The binder covered a target surface that ran from a patch of histidine, glycine and phenylalanine, flanked by charged loops, to a pocket lined with arginines and aromatic residues. The target was an Arthrobacter 6-phosphogluconolactonase of the cycloisomerase 2 family, and the binder was an 86-residue minibinder. Nothing was measured in the laboratory: both the structures and the effect of each change were computed.

Target sequence: MTIPLYLGSYTEDGSGRGPGVQRVTVDPVEGELTVLATSDGVRNPSFLLRGPGGRLFAVEELDAGQVVELDPETLAVRARVSSGGSSPCHLGLAGGLLLVANYGSGTVSGLSLDEPWGAEPLWTVGQEGAGPVAGRQEGPHAHSTIALGDDRFLVADLGRDRVDEYLLGEGGPELVGGLGLPPGTGPRHLLLDRPAADGAVVLRVVGELDAALHRAVRAADGSWDLAGPPVALAPGHEHAYPSEITGHPGSGERALVVGVRGSDTLAVVARGGLGEGEGEERLLRTLPCGGAWPRHLAWARDDDGAPHLCVAAERGHRLSVFVPGPDGDLTPVGGVGTFSPTYVLPVG

Starting binder: GDFPGVRFEFSEDLDEDKEILEAMLSTAKALAKLNKEVFGGGDKVIAKILNDLMILLAQLLDQVDDAEDAAEDAGIRKRRRKRRIK

Co-folded model of the target and the binder:
Amino acid sequence: MTIPLYLGSYTEDGSGRGPGVQRVTVDPVEGELTVLATSDGVRNPSFLLRGPGGRLFAVEELDAGQVVELDPETLAVRARVSSGGSSPCHLGLAGGLLLVANYGSGTVSGLSLDEPWGAEPLWTVGQEGAGPVAGRQEGPHAHSTIALGDDRFLVADLGRDRVDEYLLGEGGPELVGGLGLPPGTGPRHLLLDRPAADGAVVLRVVGELDAALHRAVRAADGSWDLAGPPVALAPGHEHAYPSEITGHPGSGERALVVGVRGSDTLAVVARGGLGEGEGEERLLRTLPCGGAWPRHLAWARDDDGAPHLCVAAERGHRLSVFVPGPDGDLTPVGGVGTFSPTYVLPVG
Amino acid sequence: GDFPGVRFEFSEDLDEDKEILEAMLSTAKALAKLNKEVFGGGDKVIAKILNDLMILLAQLLDQVDDAEDAAEDAGIRKRRRKRRIK
Repeated sequence: MTIPLYLGSYTEDGSGRGPGVQRVTVDPVEGELTVLATSDGVRNPSFLLRGPGGRLFAVEELDAGQVVELDPETLAVRARVSSGGSSPCHLGLAGGLLLVANYGSGTVSGLSLDEPWGAEPLWTVGQEGAGPVAGRQEGPHAHSTIALGDDRFLVADLGRDRVDEYLLGEGGPELVGGLGLPPGTGPRHLLLDRPAADGAVVLRVVGELDAALHRAVRAADGSWDLAGPPVALAPGHEHAYPSEITGHPGSGERALVVGVRGSDTLAVVARGGLGEGEGEERLLRTLPCGGAWPRHLAWARDDDGAPHLCVAAERGHRLSVFVPGPDGDLTPVGGVGTFSPTYVLPVG
Repeated sequence: GDFPGVRFEFSEDLDEDKEILEAMLSTAKALAKLNKEVFGGGDKVIAKILNDLMILLAQLLDQVDDAEDAAEDAGIRKRRRKRRIK
């Protein structure tokens, strides 16, 4: 059984010990990693994105941030463009644009997907502000973006405890609203539910700094409110930093999985509803993630089509692999050694 | 994989320990490259042994980094730019 993947990493000439981007196959039971291609000259590609037409993009998480396009088979660099900021850590798609979140500068830039790429983004935006966590929130830190319909996107700002909402217009993005989170939340990655029956949008927000999962609702009039108390993701751990969130396919998406750095666990959360009798959102269980510092996780299918959760344990230098069971269960099936992995992207 | 939980006791000179471990890792990488070139793609057993050694050495270097962070937090060493929680 083999699982085809792209892997991102922090690199030796950057912030880790990894080789850059690799295209691989993984046999987690035999512990075999087969490298089919490795990028050359790509530094700190800590986040990858598959774009329209199967195009492959990566950040270069550097002080002078870059975004690269790679050949999906050979990983040769096709193009490189400034990210418009420092320490880019996330790529998204909205309004026909490639969005890059710049953690270090607290900004988001929009890049054209229509080639040729110029030397600069089409625009760069950011907001002023700070939060209470010393050393982490002295200023804005844009961490992720997610599209909201055809003409809007959200930005999680770890440094300001906000998820900002931007409207894309003729003159670029305009800040039109957003969600305020409790001070010290440190919002990181986002998950959107399908719209509720009344047209409301449900957003889940991973709190890197408070180790909790927050749920919020956007009403039809565009206002945002938190929905219920946050769910603690690592009870009993003082230094836990949740990273990535995904649905659990064995549960019919009734459960969610969050990787938690520091505690080095996977948190399995029962997805609550908004209506009466739709269940409470709550932590079902935690389990070891199979390594240290699970920065990223994603579902990928093996050559028989069976789903596997692949966990990039950055500081453990390991990709750990799990299979889903009923009721949100995750059973370890093995893994492979790989250096400073930061991102897992399924091929196909 | 076959070396979970192995730890060395570090010396009082963390810079020297780091230099030694980095030299060992560089040497292991060179051997892995040679294995691929000499054996027409490499012997799988040798490749696994070398990969496991390189992972062990990287884990030990991370432990040196942790010890350096603790010394900086206690004010024993000057600050360095290796904080990567994001």

Initially, the binder's second helix lay across target His317, Gly337 and Phe339, its first helix reached target Glu12, and its C-terminal tail entered the pocket. Each trial modified the best design so far, called the template, and was compared with it.

In trial 1, the binder carrying Lys29Glu was predicted to match the template in binding. Lys29, in the first helix, had formed a salt bridge with target Glu12, whereas glutamate found no lasting partner. The bridge may have been dispensable, or offset by new hydrogen bonds from the tail to target Arg315 and Tyr10. Lys29 was retained.

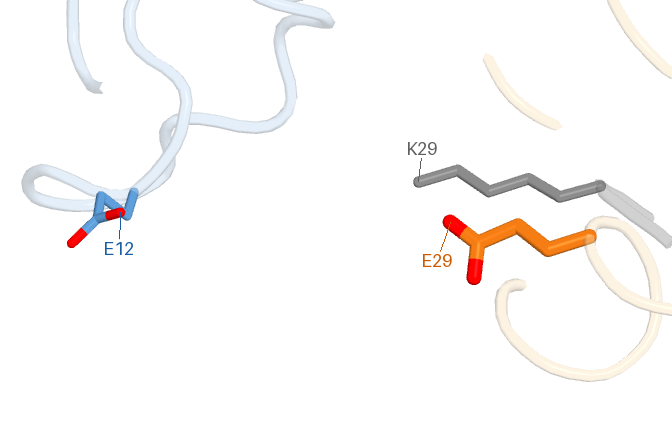
Lys29Glu is shown beside target Glu12, with the old side chain in gray, the new one in orange and the target in blue. Only one of the repeated predictions is pictured each time, with dashes for its possible hydrogen bonds; a bond that most other predictions lack is treated as absent in the text.

In trial 2, the computed effect of Lys86Ala on binding was essentially nil. Alanine at the end of the tail lost lysine's salt bridge to target Glu61 but kept the packing against target Tyr103 and the backbone hydrogen bonds to target Arg188, Arg261 and Arg295. It added a bond to target His143, while binder Ile85 lost its bond to target Arg136. The terminus thus seemed to be held largely through its backbone. The template was unchanged.

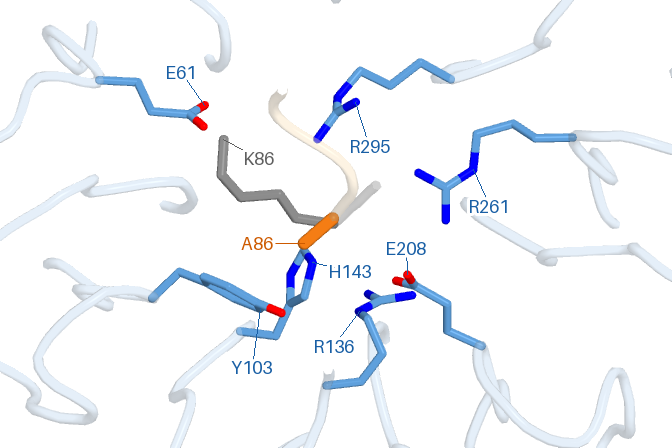
Lys86Ala is shown among target Glu61, Tyr103, His143, Arg261 and Arg295.

The Ile55Leu variant of trial 3 was predicted to bind better and became the template. In the second helix, isoleucine had rested against target His317, Gly337 and Phe339. Leucine exchanged His317 for target Thr338, and binder Asp62 gained packing against target Arg315. Since the two side chains are equal in size, the benefit probably came from shape, with leucine branching farther from the backbone.

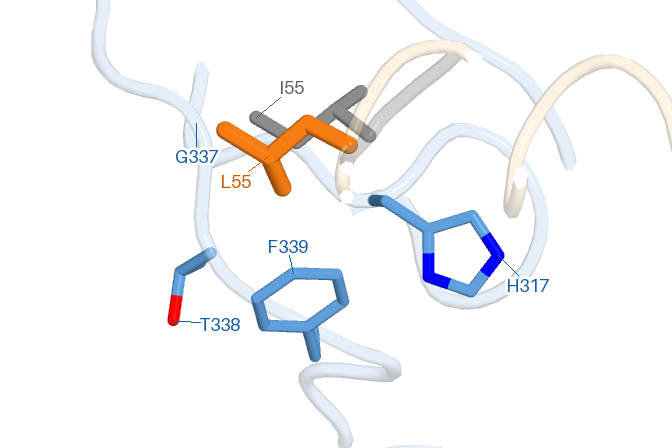
Ile55Leu is shown against target His317, Gly337, Thr338 and Phe339.

Trial 4 set Gln59Ile with Lys86Ile against the template, and the variant bound more tightly in the model. In the second helix, position 59 traded a hydrogen bond to the backbone of target Gly316 for packing against target His317. Ile86 gave up the salt bridge to target Glu61, added contact with target Cys89 and kept its backbone bonds, while binder Arg84 gained a hydrogen bond to target Ser87. Added nonpolar packing may explain the gain, but neither change was tested alone. Both were carried forward.

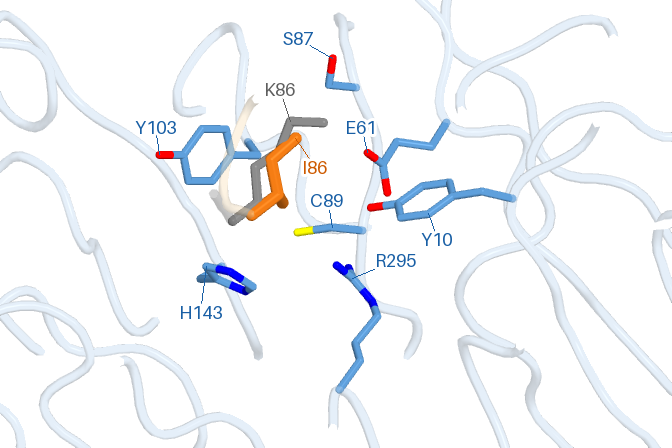
Lys86Ile is shown among target Glu61, Ser87, Cys89 and Tyr103.

In trial 5, the binder carrying Leu25Tyr and Asp73Arg outperformed the template in predicted binding, and both changes were kept. Tyr25, in the first helix, preserved leucine's packing against target Arg17 and added a hydrogen bond to target Glu12. In the second helix, Asp73 had only grazed target His239, whereas arginine lay against it and formed a hydrogen bond. Longer reach plausibly helped, although the two contributions were not separated here.

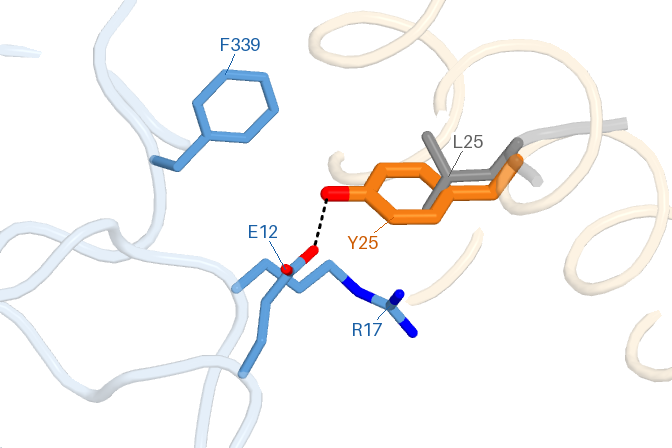
Leu25Tyr is shown with target Glu12, Arg17 and Phe339.

In trial 6, Lys18Phe did essentially nothing to modelled binding and was not adopted. Lys18, in the first helix, had no persistent contact with the target, and phenylalanine merely brushed target Arg17. The position appeared too peripheral for a ring to bury much surface.

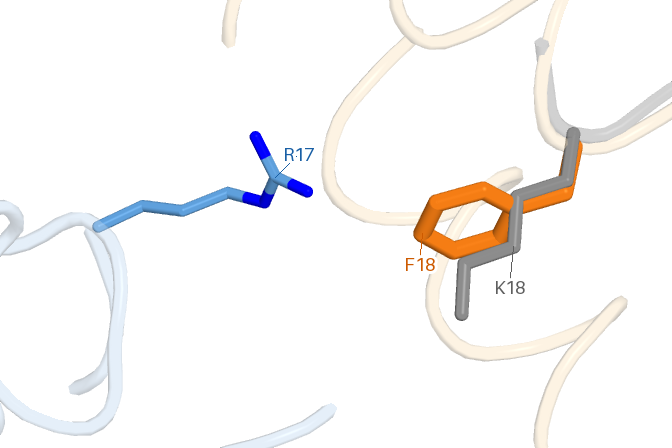
Lys18Phe is shown near target Arg17.

The Ile86Trp variant of trial 7 was expected to bind about as well as the template. Tryptophan lost the packing against target Cys89 but hydrogen-bonded to target Glu61 and, through its backbone, to target His143. Binder Arg84 exchanged its bond to target Ser87 for contact with target Tyr10, and binder Ile85 lost its bond to target Arg136. Gains and losses along the tail may have cancelled, and Ile86 stayed.

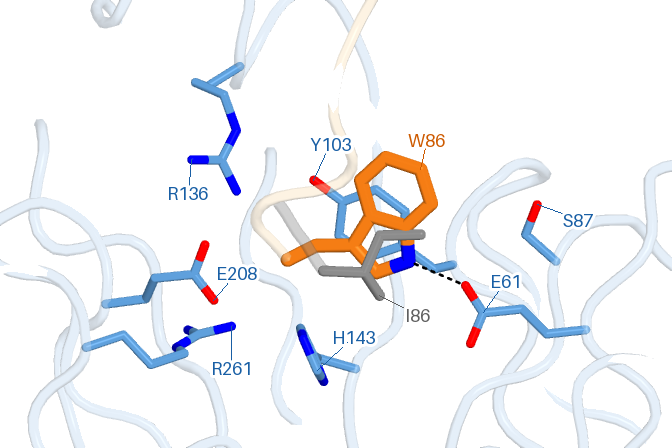
Ile86Trp is shown among target Glu61, Ser87, Tyr103, Arg136 and His143.

Trial 8 compared Met54Arg with the template, and the two were predicted to bind alike. Both residues packed against target Phe339 from the second helix, suggesting that arginine's long aliphatic stem could stand in for methionine. Elsewhere, binder Asp2 shifted its packing from target Arg318 to target Gly335 and Val336. Met54 was retained.

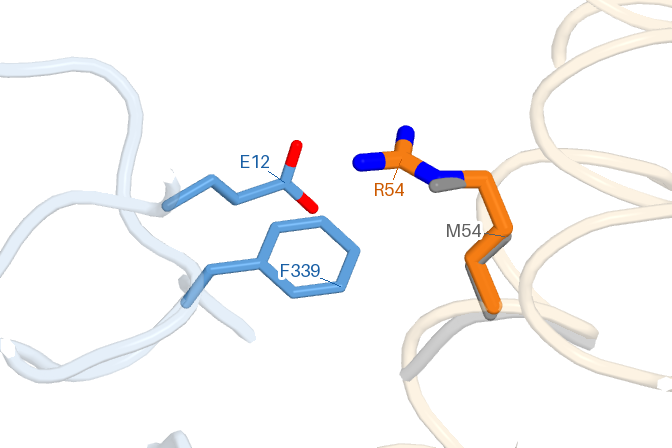
Met54Arg is shown with target Glu12 and Phe339.

In trial 9, the binder carrying Asn51Phe equalled the template in computed binding. Asn51, in the second helix, had made only glancing contact with target Phe339, and phenylalanine packed against it more fully. The contacts did not explain why this brought no benefit, and the change was set aside.

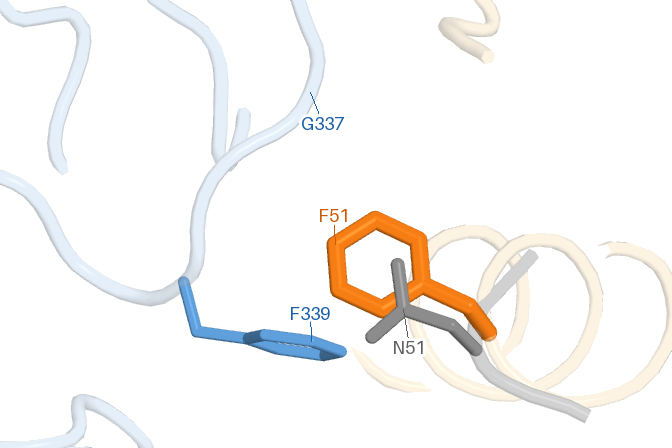
Asn51Phe is shown beside target Gly337 and Phe339.

In trial 10, Tyr25Phe had essentially no effect on predicted binding, and Tyr25 remained. Removing the hydroxyl eliminated the hydrogen bond to target Glu12 but left the ring against target Arg17. That bond was therefore unlikely to account for the gain in trial 5, which could have come from the ring, from binder Arg73 or from both.

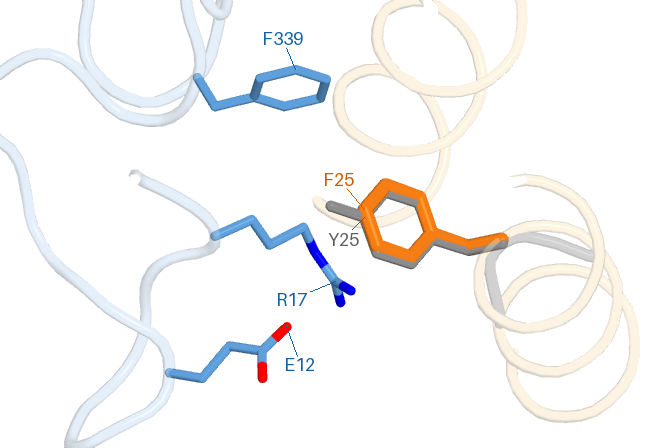
Tyr25Phe is shown with target Glu12, Arg17 and Phe339.

The variant of trial 11, combining Ile85Asp and Ile86Trp, was modelled to bind about as well as the template. Asp85 lost isoleucine's packing against target Tyr241 and Trp293 and replaced its backbone bond to target Arg136 with a salt bridge. Trp86 again exchanged target Cys89 for target Glu61, and binder Arg84 gained contacts with target Tyr10 and Ser15. New polar interactions may have compensated for the lost packing. Neither change was kept.

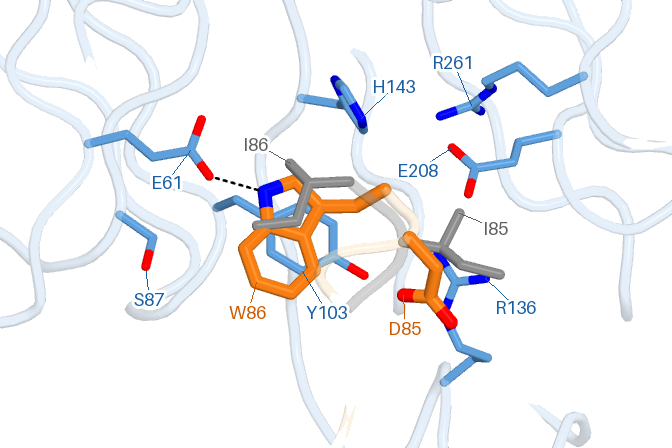
Ile85Asp and Ile86Trp are shown among target Glu61, Tyr103, Arg136 and Arg261.

Trial 12 set Asp2Leu with Leu61Asn against the template, and predicted binding was about the same. Near the N-terminus, leucine lost aspartate's salt bridge and scarcely reached target Arg318. In the second helix, Asn61 lay against target Arg17 as leucine had. Backbone bonds from binder Gly1 to target Gly337 and from binder Ala58 to target His317 also disappeared, suggesting that none of the lost interactions was essential. The template stood.

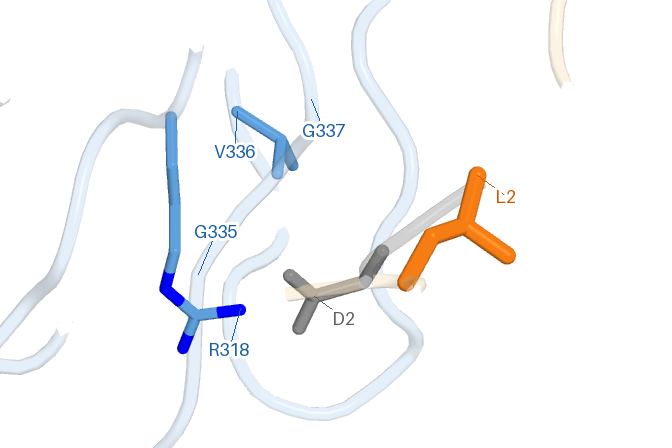
Asp2Leu is shown with target Arg318, Gly335, Val336 and Gly337.

In trial 13, the binder carrying Pro4Glu matched the template in modelled binding and did not replace it. Glutamate in the N-terminal loop kept proline's contact with target Arg318, added a salt bridge to it and reached target Gly290. The new ion pair may have only repaid the cost of shedding water and losing proline's rigidity.

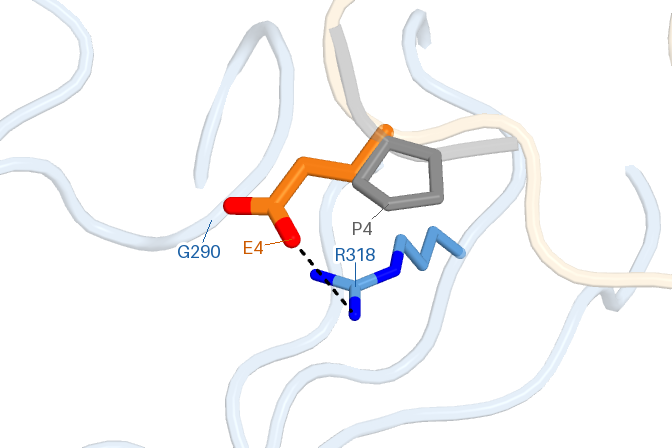
Pro4Glu is shown beside target Gly290 and Arg318.

In trial 14, the predicted effect of Leu60Ala was to improve binding, and the variant became the template. Neither residue at this second-helix position made sustained contact with the target. Binder Asp2 moved its packing from target Arg318 to target Gly335 and Val336, and binder Arg73 lost its hydrogen bond to target His239. These contacts did not explain the gain, though a smaller side chain may have let the helix settle differently.

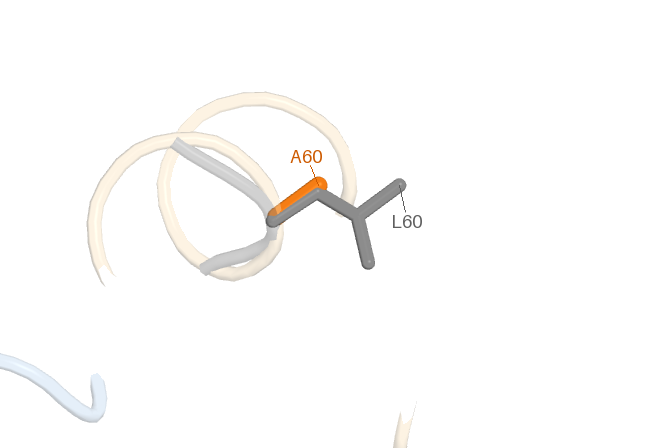
Leu60Ala is shown with no target residue near enough to be drawn.

The variant of trial 15, combining Arg83Asn and Ile86Val, was predicted to bind worse and was discarded. In the tail, Arg83 had packed against target Arg315 despite their like charges, and asparagine lost that contact. Valine kept isoleucine's packing against target Cys89 and Tyr103 and its backbone bonds. This pointed toward position 83, but the smaller valine could also have contributed.

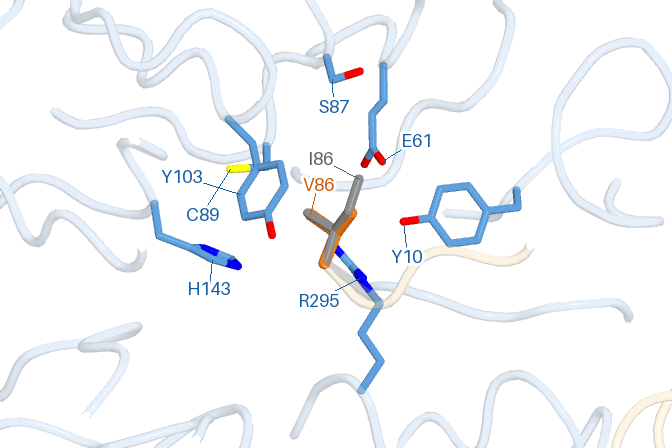
Ile86Val is shown among target Cys89, Tyr103, His143 and Arg295.

Trial 16 compared Asp62Ser with the template, and their computed binding was about equal. Serine preserved this second-helix position's packing against target Arg315 and hydrogen bond to target His317, and added a bond to the Arg315 backbone. A small polar group seemed sufficient without a negative charge. Asp62 was retained.

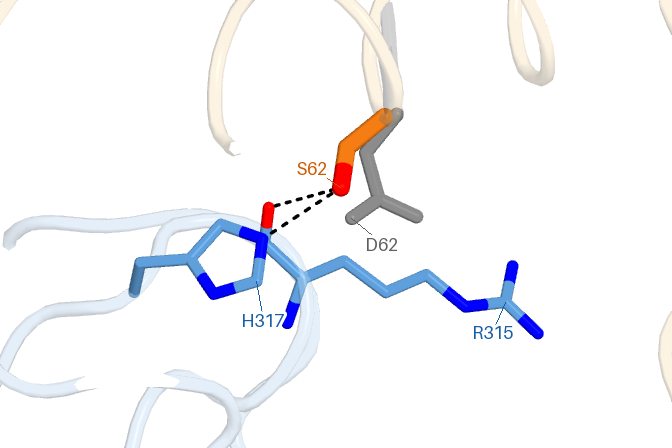
Asp62Ser is shown with target Arg315 and His317.

The best design overall was that of trial 14, which carried Leu25Tyr, Ile55Leu, Gln59Ile, Leu60Ala, Asp73Arg and Lys86Ile. It was predicted to bind far better than the starting binder, and its interface was modelled with confidence.

Final binder: GDFPGVRFEFSEDLDEDKEILEAMYSTAKALAKLNKEVFGGGDKVIAKILNDLMLLLAIALDQVDDAEDAAERAGIRKRRRKRRII

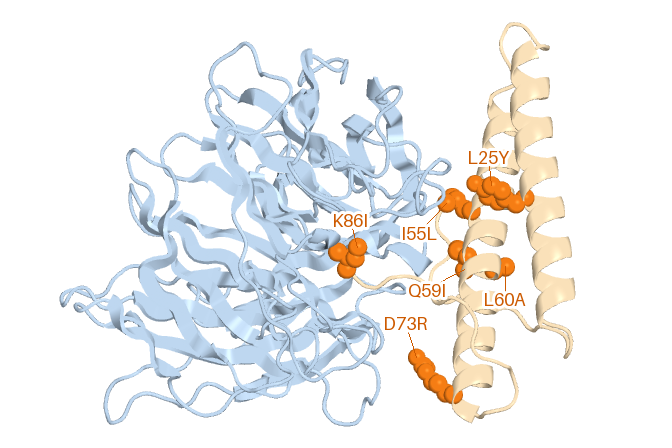
The final complex is shown with the target in pale blue, the binder in pale orange and the side chains that differ from the start as orange spheres.

Overall, the predictions favored a largely nonpolar face on the binder's second helix, with Met54, Leu55, Ala58 and Ile59 covering target His317 and Gly337 to Phe339. Leucine was preferred to isoleucine at position 55, and alanine to leucine at position 60, away from the target. These were the only gains traced to single changes. Ile59 with Ile86, and Tyr25 with Arg73, were favored as pairs, and phenylalanine served about as well at position 25. In the tail, every residue tried at position 86 kept its backbone bonds to target Arg188, Arg261 and Arg295, consistent with a basic pocket holding the terminal carboxylate, and either isoleucine or tryptophan suited the position. Binder position 62 accepted either aspartate or serine as a partner for target His317.

The predictions gave no reward for added phenylalanines at binder positions 18 and 51 or for a new salt bridge from position 4. The combination to avoid was shortening Arg83 to asparagine together with Ile86 to valine, which removed the packing of position 83 against target Arg315 and left a smaller side chain in the pocket.